# Mutating a nanobody against a CGNR zinc finger protein

The target is a CGNR zinc finger domain-containing protein from Paenibacillaceae.

Target sequence: MSPSLSRENFFLTIINQFDEHGVKPGSLEHTLQQLILDIAETVRSKSSLHSDLISRINRVFQEYQAVQLKVGLASQVDLAPMSSSYRHSTDEEQQIVLYTEFIDEPHQWKRLYMEALISLLEAIEKNRLELQRCIQCEAWYIPYQRAHVTKFCSSKCRNRYNYVMRTQKEPNISREEMPI

Starting nanobody, numbered sequentially along the chain: QVQLQESGGGTVQPGGSLKLSCSAAPEYKYLIKAMGWFRQAPGQEREFVAGIRLLNGLTYYADSVKGRFTISRDNAMNAVYLQMNSVKAEDTAVYYCAARRSPDGVTREEDYDYWGQGTQVTVSS

A model of the two together, with the target as the first chain:
């Protein structure tokens, strides 16, 4: 599987699909799911990544041995966004490029989750990433409007929530809606 | 299988109070989206008592316990409590904790994925 057009924030697609893929407790896949969710919760709560969480990330990097650091020549590296630069016939063709490569099969869940973990960490590094959980469906999303922060991932979820709140019988009384 | 640890059952006098607890192991922290309490008296069908969505704290109550029982959640995200106040003889039953992987369908028994072993509550003078 090649990187998709949604490579930016790839973790978001993957994190919202965890419930659709059963994993065994104790597996690397389960460890990756829990780690990604703990990191996402840290971002949602606007907390700092503490040293324990960083240690867990580094342990997973150490355990997942199917990523290799590679050196290539700019003229020989097939990276679509950089293809125009490395096809030069000048001194740039002799320039070395340092890159990482996954060497295991592309359709394994552990690889997908590892790619998602790296995607999430890149999003944190590059920007002030904000994450929220939809009140209705509990999906993770990136809020678009800071001045008017919504609590829903979509208008469909907002409409569904409002319908449920208006039409549910007695079990719809929420303690969050009541004063102490 | 997710194991739910129930505690707090026992004997209480009419009009008294009792607090039930239910927790799941930490590795299920993100799997469980809703939790609830059901009860079954001898010779009766199991019935919904109270439920809560863990993310937003939205609560649901059966009519028979509304105003007397309160369901709450632990901020650590893996435990719920049922505070039983003004208990009546009719509240005598085995109380079961249940957990669900989806936030919807909190009141329906058939929608719950995991169940505790049950804890006896007896209201007697």
């Amino acid at each position: 599987m090649s990187p998709s057009l949604s490579r930016e924030n790839f973790f978001l697609t993957i994190i919202n699909q965890f419930d659709e893929h059963g994993v065994k407790p104790g597996s690397l896949e389960h460890t990756l799911q829990q780690l990604i969710l703990d990191i996402a919760e840290t971002v949602r709560s606007k907390s700092s990544l503490h040293s324990d969480l960083i240690s867990r990330i580094n342990r997973v990097f150490q355990e997942y041995q199917a990523v290799q650091l590679k050196v290539g020549l700019a003229s020989q590296v097939d990276l679509a966004p950089m293809s125009s630069s490395y096809r030069h016939s000048t001194d740039e063709e002799q320039q070395i490029v340092l890159y990482t490569e996954f060497i295991d099969e592309p359709h394994q869940w552990k690889r997908l989750y590892m790619e998602a973990l790296i995607s999430l960490l890149e999003a944190i590094e590059k920007n002030r990433l904000e994450l929220q959980r939809c009140i209705q469906c509990e999906a993770w999303y990136i809020p678009y409007q800071r001045a008017h922060v919504t609590k829903f991932c979509s208008s469909k979820c907002r409409n569904r929530y409002n319908y449920v709140m208006r039409t549910q019988k007695e079990p719809n009384i929420s303690r969050e809606e009541m004063p102490i | 299988q997710v194991q739910l640890q129930e505690s707090g059952g026992g004997t209480v006098q009419p009009g008294g109070s009792l607090k039930l607890s239910c927790s799941a192991a930490p590795e299920y922290k993100y799997l469980i989206k809703a939790m609830g309490w059901f009860r079954q008296a001898p010779g009766q069908e199991r019935e919904f008592v109270a439920g809560i969505r863990l993310l937003n704290g939205l609560t649901y109550y059966a009519d028979s316990v509304k105003g007397r029982f309160t369901i709450s959640r632990d901020n650590a995200m893996n435990a719920v409590y049922l505070q039983m106040n003004s208990v009546k003889a009719e509240d005598t039953a085995v109380y079961y904790c249940a957990a669900r992987r989806s936030p919807d369908g909190v009141t329906r028994e058939e929608d719950y994925d995991y169940w505790g072993q049950g804890t006896q509550v007896t209201v007697s003078s």

All structures and binding effects described here are computed predictions, not measurements.

## 1. Tyr30Asn

The binder's Tyr30, in the CDR1 loop, rests against the target's helical Leu37 and Asp38 and hydrogen-bonds to the latter. If given Tyr30Asn, the binder is predicted to bind worse, so the starting design remains the baseline, the best so far. No reliable pose emerges, but asparagine is probably too short to replace the ring.

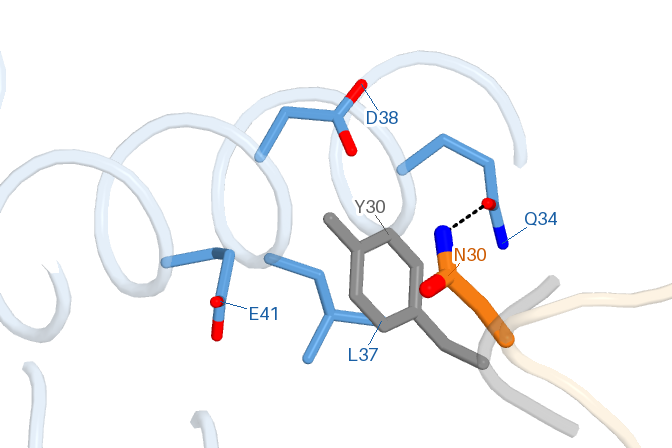
Tyr30Asn near target Leu37 and Asp38, with the old side chain gray, the new one orange and target residues blue. Dashes in these pictures mark polar contacts in a single prediction; the text follows the consensus of the predictions, so the two can differ.

## 2. Tyr60Thr

In CDR2, Tyr60 only grazes target Gln168. Following Tyr60Thr, the complex shows impaired predicted binding, and the baseline stands. The mutant's pose is uncertain, and so faint an original contact hardly explains the loss.

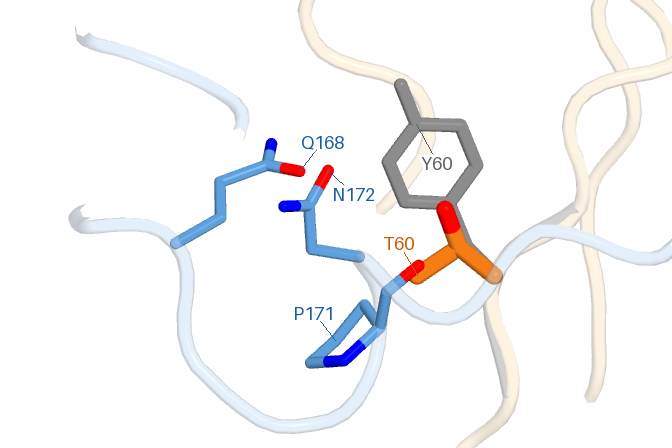
Tyr60Thr, laid onto the earlier pose, near target Gln168, Pro171 and Asn172.

## 3. Arg53Leu and Leu58Ser

In CDR2, Arg53 hydrogen-bonds to the target backbone at Ile135 and Gln136 and forms a salt bridge with target Glu138, while Leu58 leans on target Met165. In the model, the Arg53Leu/Leu58Ser mutant may well bind far less tightly than the baseline and is dropped. It cannot be placed reliably. Losing the charge, the hydrophobic contact or both could be responsible.

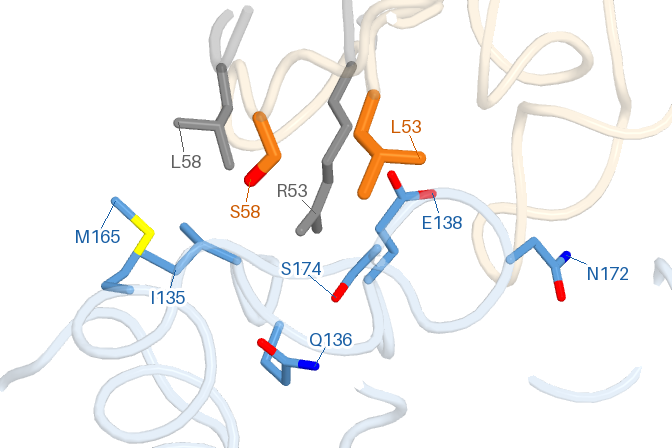
Arg53Leu and Leu58Ser with target Ile135, Gln136, Glu138 and Met165.

## 4. Tyr60Phe and Asp104Lys

Binder Tyr60 brushes target Gln168, and Asp104 in CDR3 brushes target Gln136. For the Tyr60Phe/Asp104Lys mutant, predicted binding improves, making it the new baseline. The pose shifts, and Phe60 settles against target Val164 and Gln168, while Lys104 finds no lasting partner. A more hydrophobic ring plausibly suits the valine, but the two mutations' effects cannot be separated.

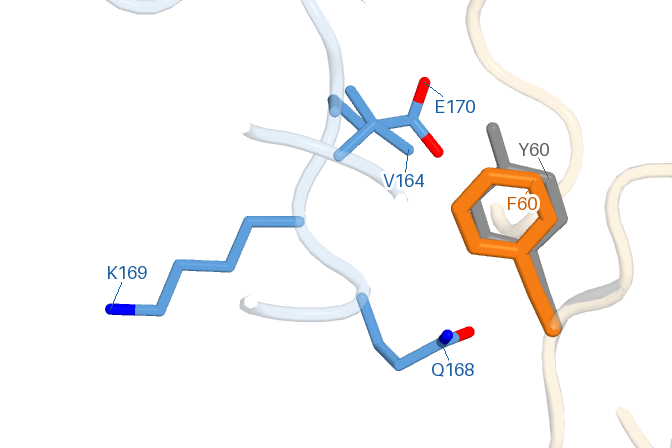
Tyr60Phe near target Val164 and Gln168, with the old binder laid onto the new pose.

## 5. Arg53Phe

Binder Arg53 retains its hydrogen bonds and salt bridge and now also lies against target Gln136. In the Arg53Phe mutant, modelled binding is far weaker than in the baseline, which stays. No dependable pose results. Phenylalanine offers bulk without charge or hydrogen-bond donors, suggesting that the polar contacts matter.

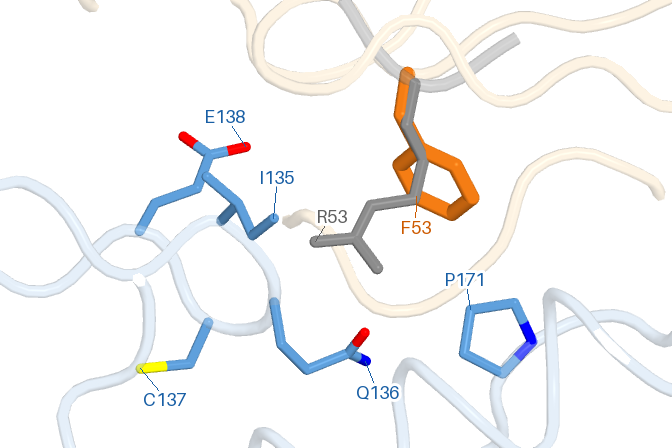
Arg53Phe beside target Ile135, Gln136 and Glu138.

## 6. Leu55Arg

Leu55 in CDR2 sits against the target's strand residues Arg133 and Glu138. According to the structural model, Leu55Arg greatly decreases binding, so leucine is kept. The pose is unresolved, but a longer, positive side chain may fit poorly and repel target Arg133, despite the nearby glutamate.

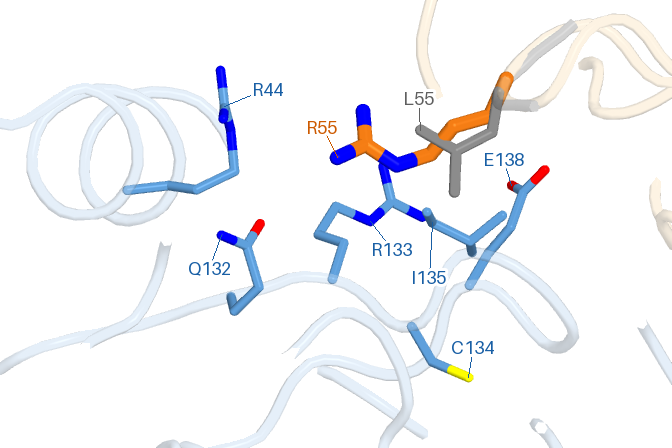
Leu55Arg beside target Arg133 and Glu138.

## 7. Asn56Phe

Asn56 in CDR2 hydrogen-bonds to the backbone of target Ile135. Given Asn56Phe, the binder is expected to bind better, and this mutant becomes the baseline. The ring covers target Arg133, Cys134 and Ile135, and binder Tyr30 gains contact with target Gln34. The asparagine's hydrogen bond appears dispensable, and the added packing may help.

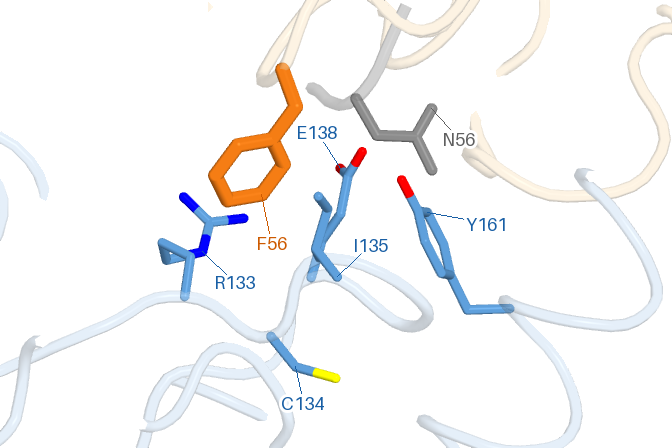
Asn56Phe with target Arg133, Cys134 and Ile135.

## 8. Gly105Leu

Gly105 in CDR3 hydrogen-bonds through its backbone to target Glu170. Following Gly105Leu, the complex shows essentially unchanged predicted binding, and glycine stays. Leucine loses that bond and only skims target Glu170 and Pro171, so this loop seems to offer it little to grip.

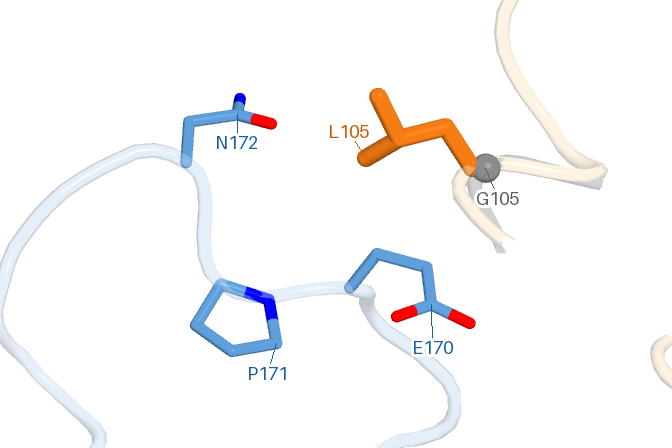
Gly105Leu near target Glu170, Pro171 and Asn172.

## 9. Lys29Tyr and Phe60His

Lys29 in CDR1 forms a salt bridge with target Asp38, while binder Phe60 contacts target Val164, Met165 and Gln168. The Lys29Tyr/Phe60His mutant is predicted to bind far less tightly than the baseline and is discarded. Its placement is uncertain. One mutation removes a charge pair and the other puts a polar ring by a largely hydrophobic patch, so either could be costly.

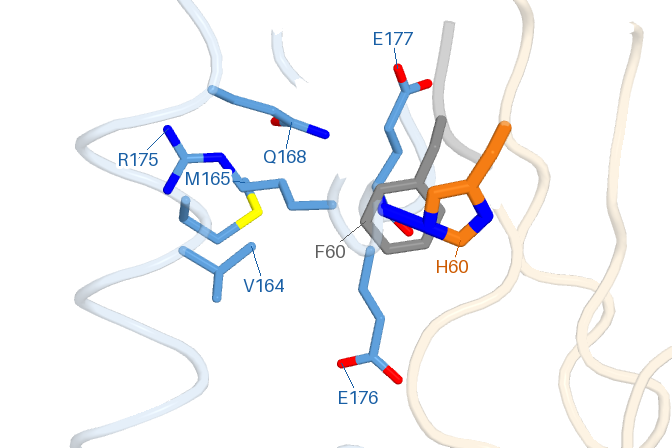
Phe60His near target Val164, Met165 and Gln168.

## 10. Tyr30Phe

Binder Tyr30 lies along target Gln34, Leu37 and Asp38, hydrogen-bonding to the aspartate. For the Tyr30Phe mutant, computed binding deteriorates, so tyrosine stays. The ring still meets target Gln34 and Leu37 but loses Asp38. Elsewhere, binder Arg53 trades packing against target Gln136 for a salt bridge with target Glu170. Together with Tyr30Asn, this suggests that the position needs a hydrogen-bond donor held at a ring's length.

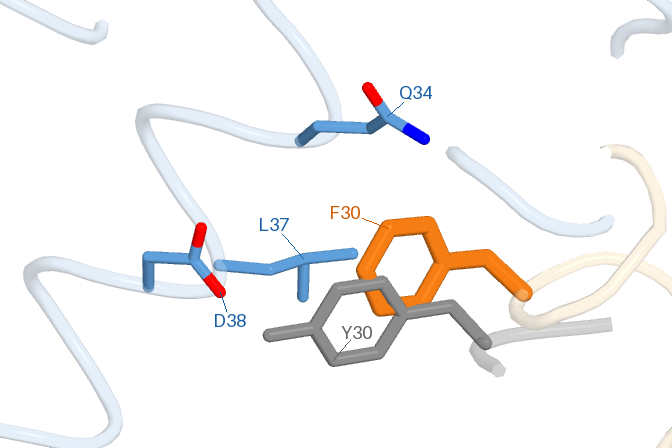
Tyr30Phe with target Gln34, Leu37 and Asp38.

## 11. Arg53Trp

Binder Arg53 still engages target Ile135, Gln136 and Glu138. In the Arg53Trp mutant, predicted binding is far weaker than in the baseline, which is retained. No convincing pose is found. Tryptophan can donate a hydrogen bond, but like leucine and phenylalanine it lacks arginine's charge and multiple donors, which is probably the shared problem.

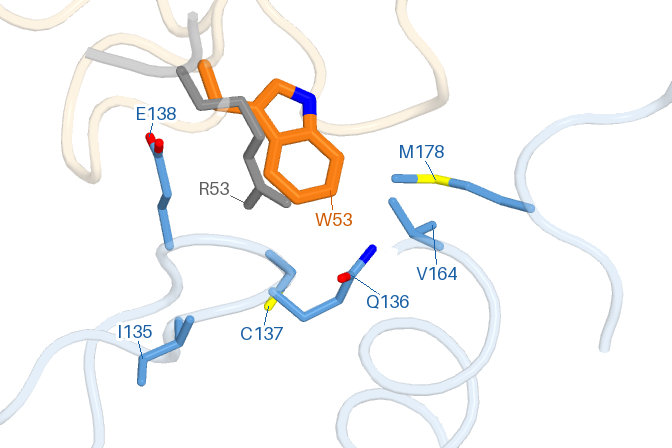
Arg53Trp beside target Ile135, Gln136 and Glu138.

## 12. Leu58Gly

Binder Leu58 now rests on Tyr161 in a target helix. According to the model, Leu58Gly decreases binding, and it is not kept. Glycine scarcely reaches target Met165. Among other rearrangements, binder Arg53 switches its salt bridge from target Glu138 to Glu170. Leucine may both cover hydrophobic surface and steady CDR2.

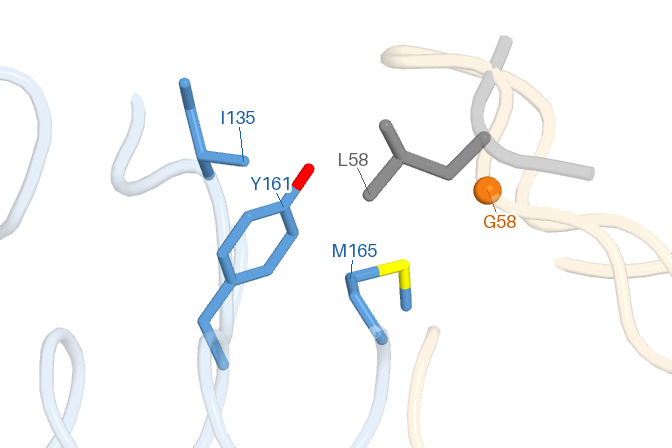
Leu58Gly near target Ile135, Tyr161 and Met165.

## 13. Pro103Asp

Pro103 in CDR3 presses against target Glu138. With Pro103Asp, the binder is expected to bind worse, and the baseline holds. The pose shifts, the aspartate hardly meets target Cys137, and binder Arg53 loses its hydrogen bond to target Ile135. Repulsion between the new carboxylate and target Glu138 is a plausible cause.

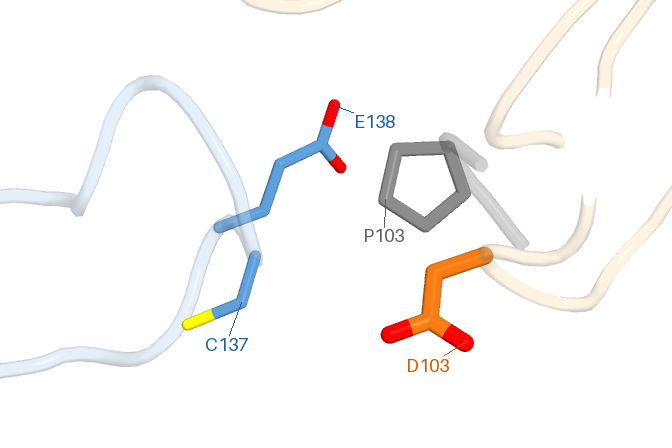
Pro103Asp beside target Cys137 and Glu138.

## 14. Phe56Ser

Binder Phe56 covers target Arg133, Cys134 and Ile135. Following Phe56Ser, the complex shows improved predicted binding, and serine enters the baseline. It only lightly touches target Ile135 and Tyr161. Binder Arg53 exchanges its bonds to the target backbone for one to the side chain of target Gln136, and binder Lys33 reaches target Glu138, though close to the like-charged Arg133. Serine's own contacts do not explain the gain, but a small residue may let its neighbors settle differently.

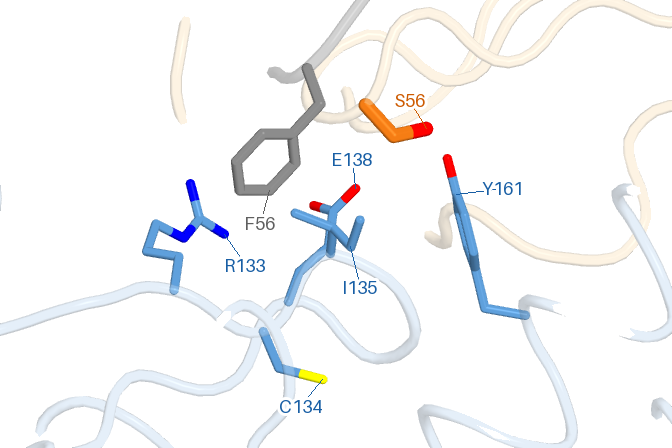
Phe56Ser with target Arg133, Cys134, Ile135 and Tyr161.

## 15. Pro103His

Binder Pro103 still lies against target Glu138. The Pro103His mutant may well bind more tightly in the model, and it becomes the baseline. Histidine contacts target Cys137 and Glu138 and hydrogen-bonds to the backbone of target Gln136, while binder Lys33 lets go of target Glu138. The ring probably helps by combining packing with hydrogen bonding, without aspartate's negative charge.

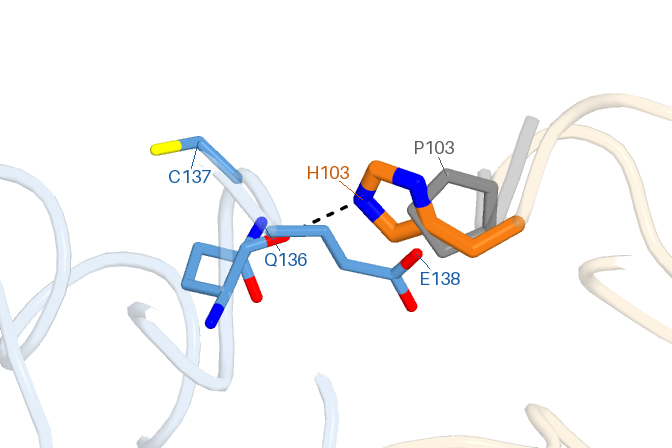
Pro103His beside target Gln136, Cys137 and Glu138.

## 16. Leu55Val and Gly105Leu

Binder Leu55 contacts target Arg133 and Glu138, and the backbone of binder Gly105 bonds to target Glu170. For the Leu55Val/Gly105Leu mutant, predicted binding deteriorates, and neither mutation is kept. Valine keeps the same partners, but the pose shifts, Leu105 merely grazes target Ile180, and binder Arg53 loses its links to target Gln136 and Glu170. Gly105Leu was neutral on an earlier baseline, which casts suspicion on the shorter valine without isolating it.

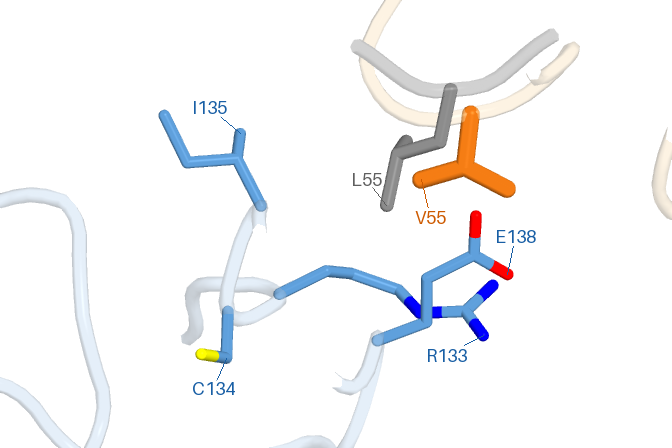
Leu55Val near target Arg133 and Glu138.

## What this target wants from a binder

The best design is mutant 15, which carries Asn56Ser, Tyr60Phe, Pro103His and Asp104Lys and is predicted to bind far better than the start.

Final sequence: QVQLQESGGGTVQPGGSLKLSCSAAPEYKYLIKAMGWFRQAPGQEREFVAGIRLLSGLTFYADSVKGRFTISRDNAMNAVYLQMNSVKAEDTAVYYCAARRSHKGVTREEDYDYWGQGTQVTVSS

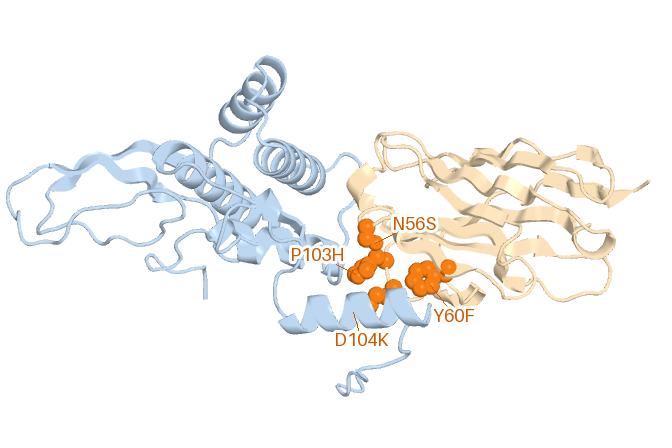
The final complex, with the target pale blue, the binder pale orange and side chains that differ from the start as orange spheres.

The predictions favor an interface built around the binder's CDR2. Every mutant lacking Arg53 is predicted to fare far worse, and in the final model this arginine hydrogen-bonds to target Gln136 and pairs with target Glu170. Hydrophobic binder residues accompany it: Leu55 against target Arg133 and Glu138, Leu58 against target Tyr161, Val164 and Met165, and Phe60 against target Val164, Gln168 and Glu170, although Phe60 is never tested apart from Lys104. At binder position 56, serine is preferred to phenylalanine, and phenylalanine to asparagine.

In CDR1, the models favor Tyr30 with its hydroxyl on target Asp38, alongside salt bridges from Lys29 and Lys33 to target Asp38 and Asp19, respectively. In CDR3, they favor histidine at 103.

On the binder, they argue against uncharged hydrophobic residues at 53, arginine at 55, aspartate at 103, small side chains at 58 or 60, and giving up either the ring or the hydroxyl at 30.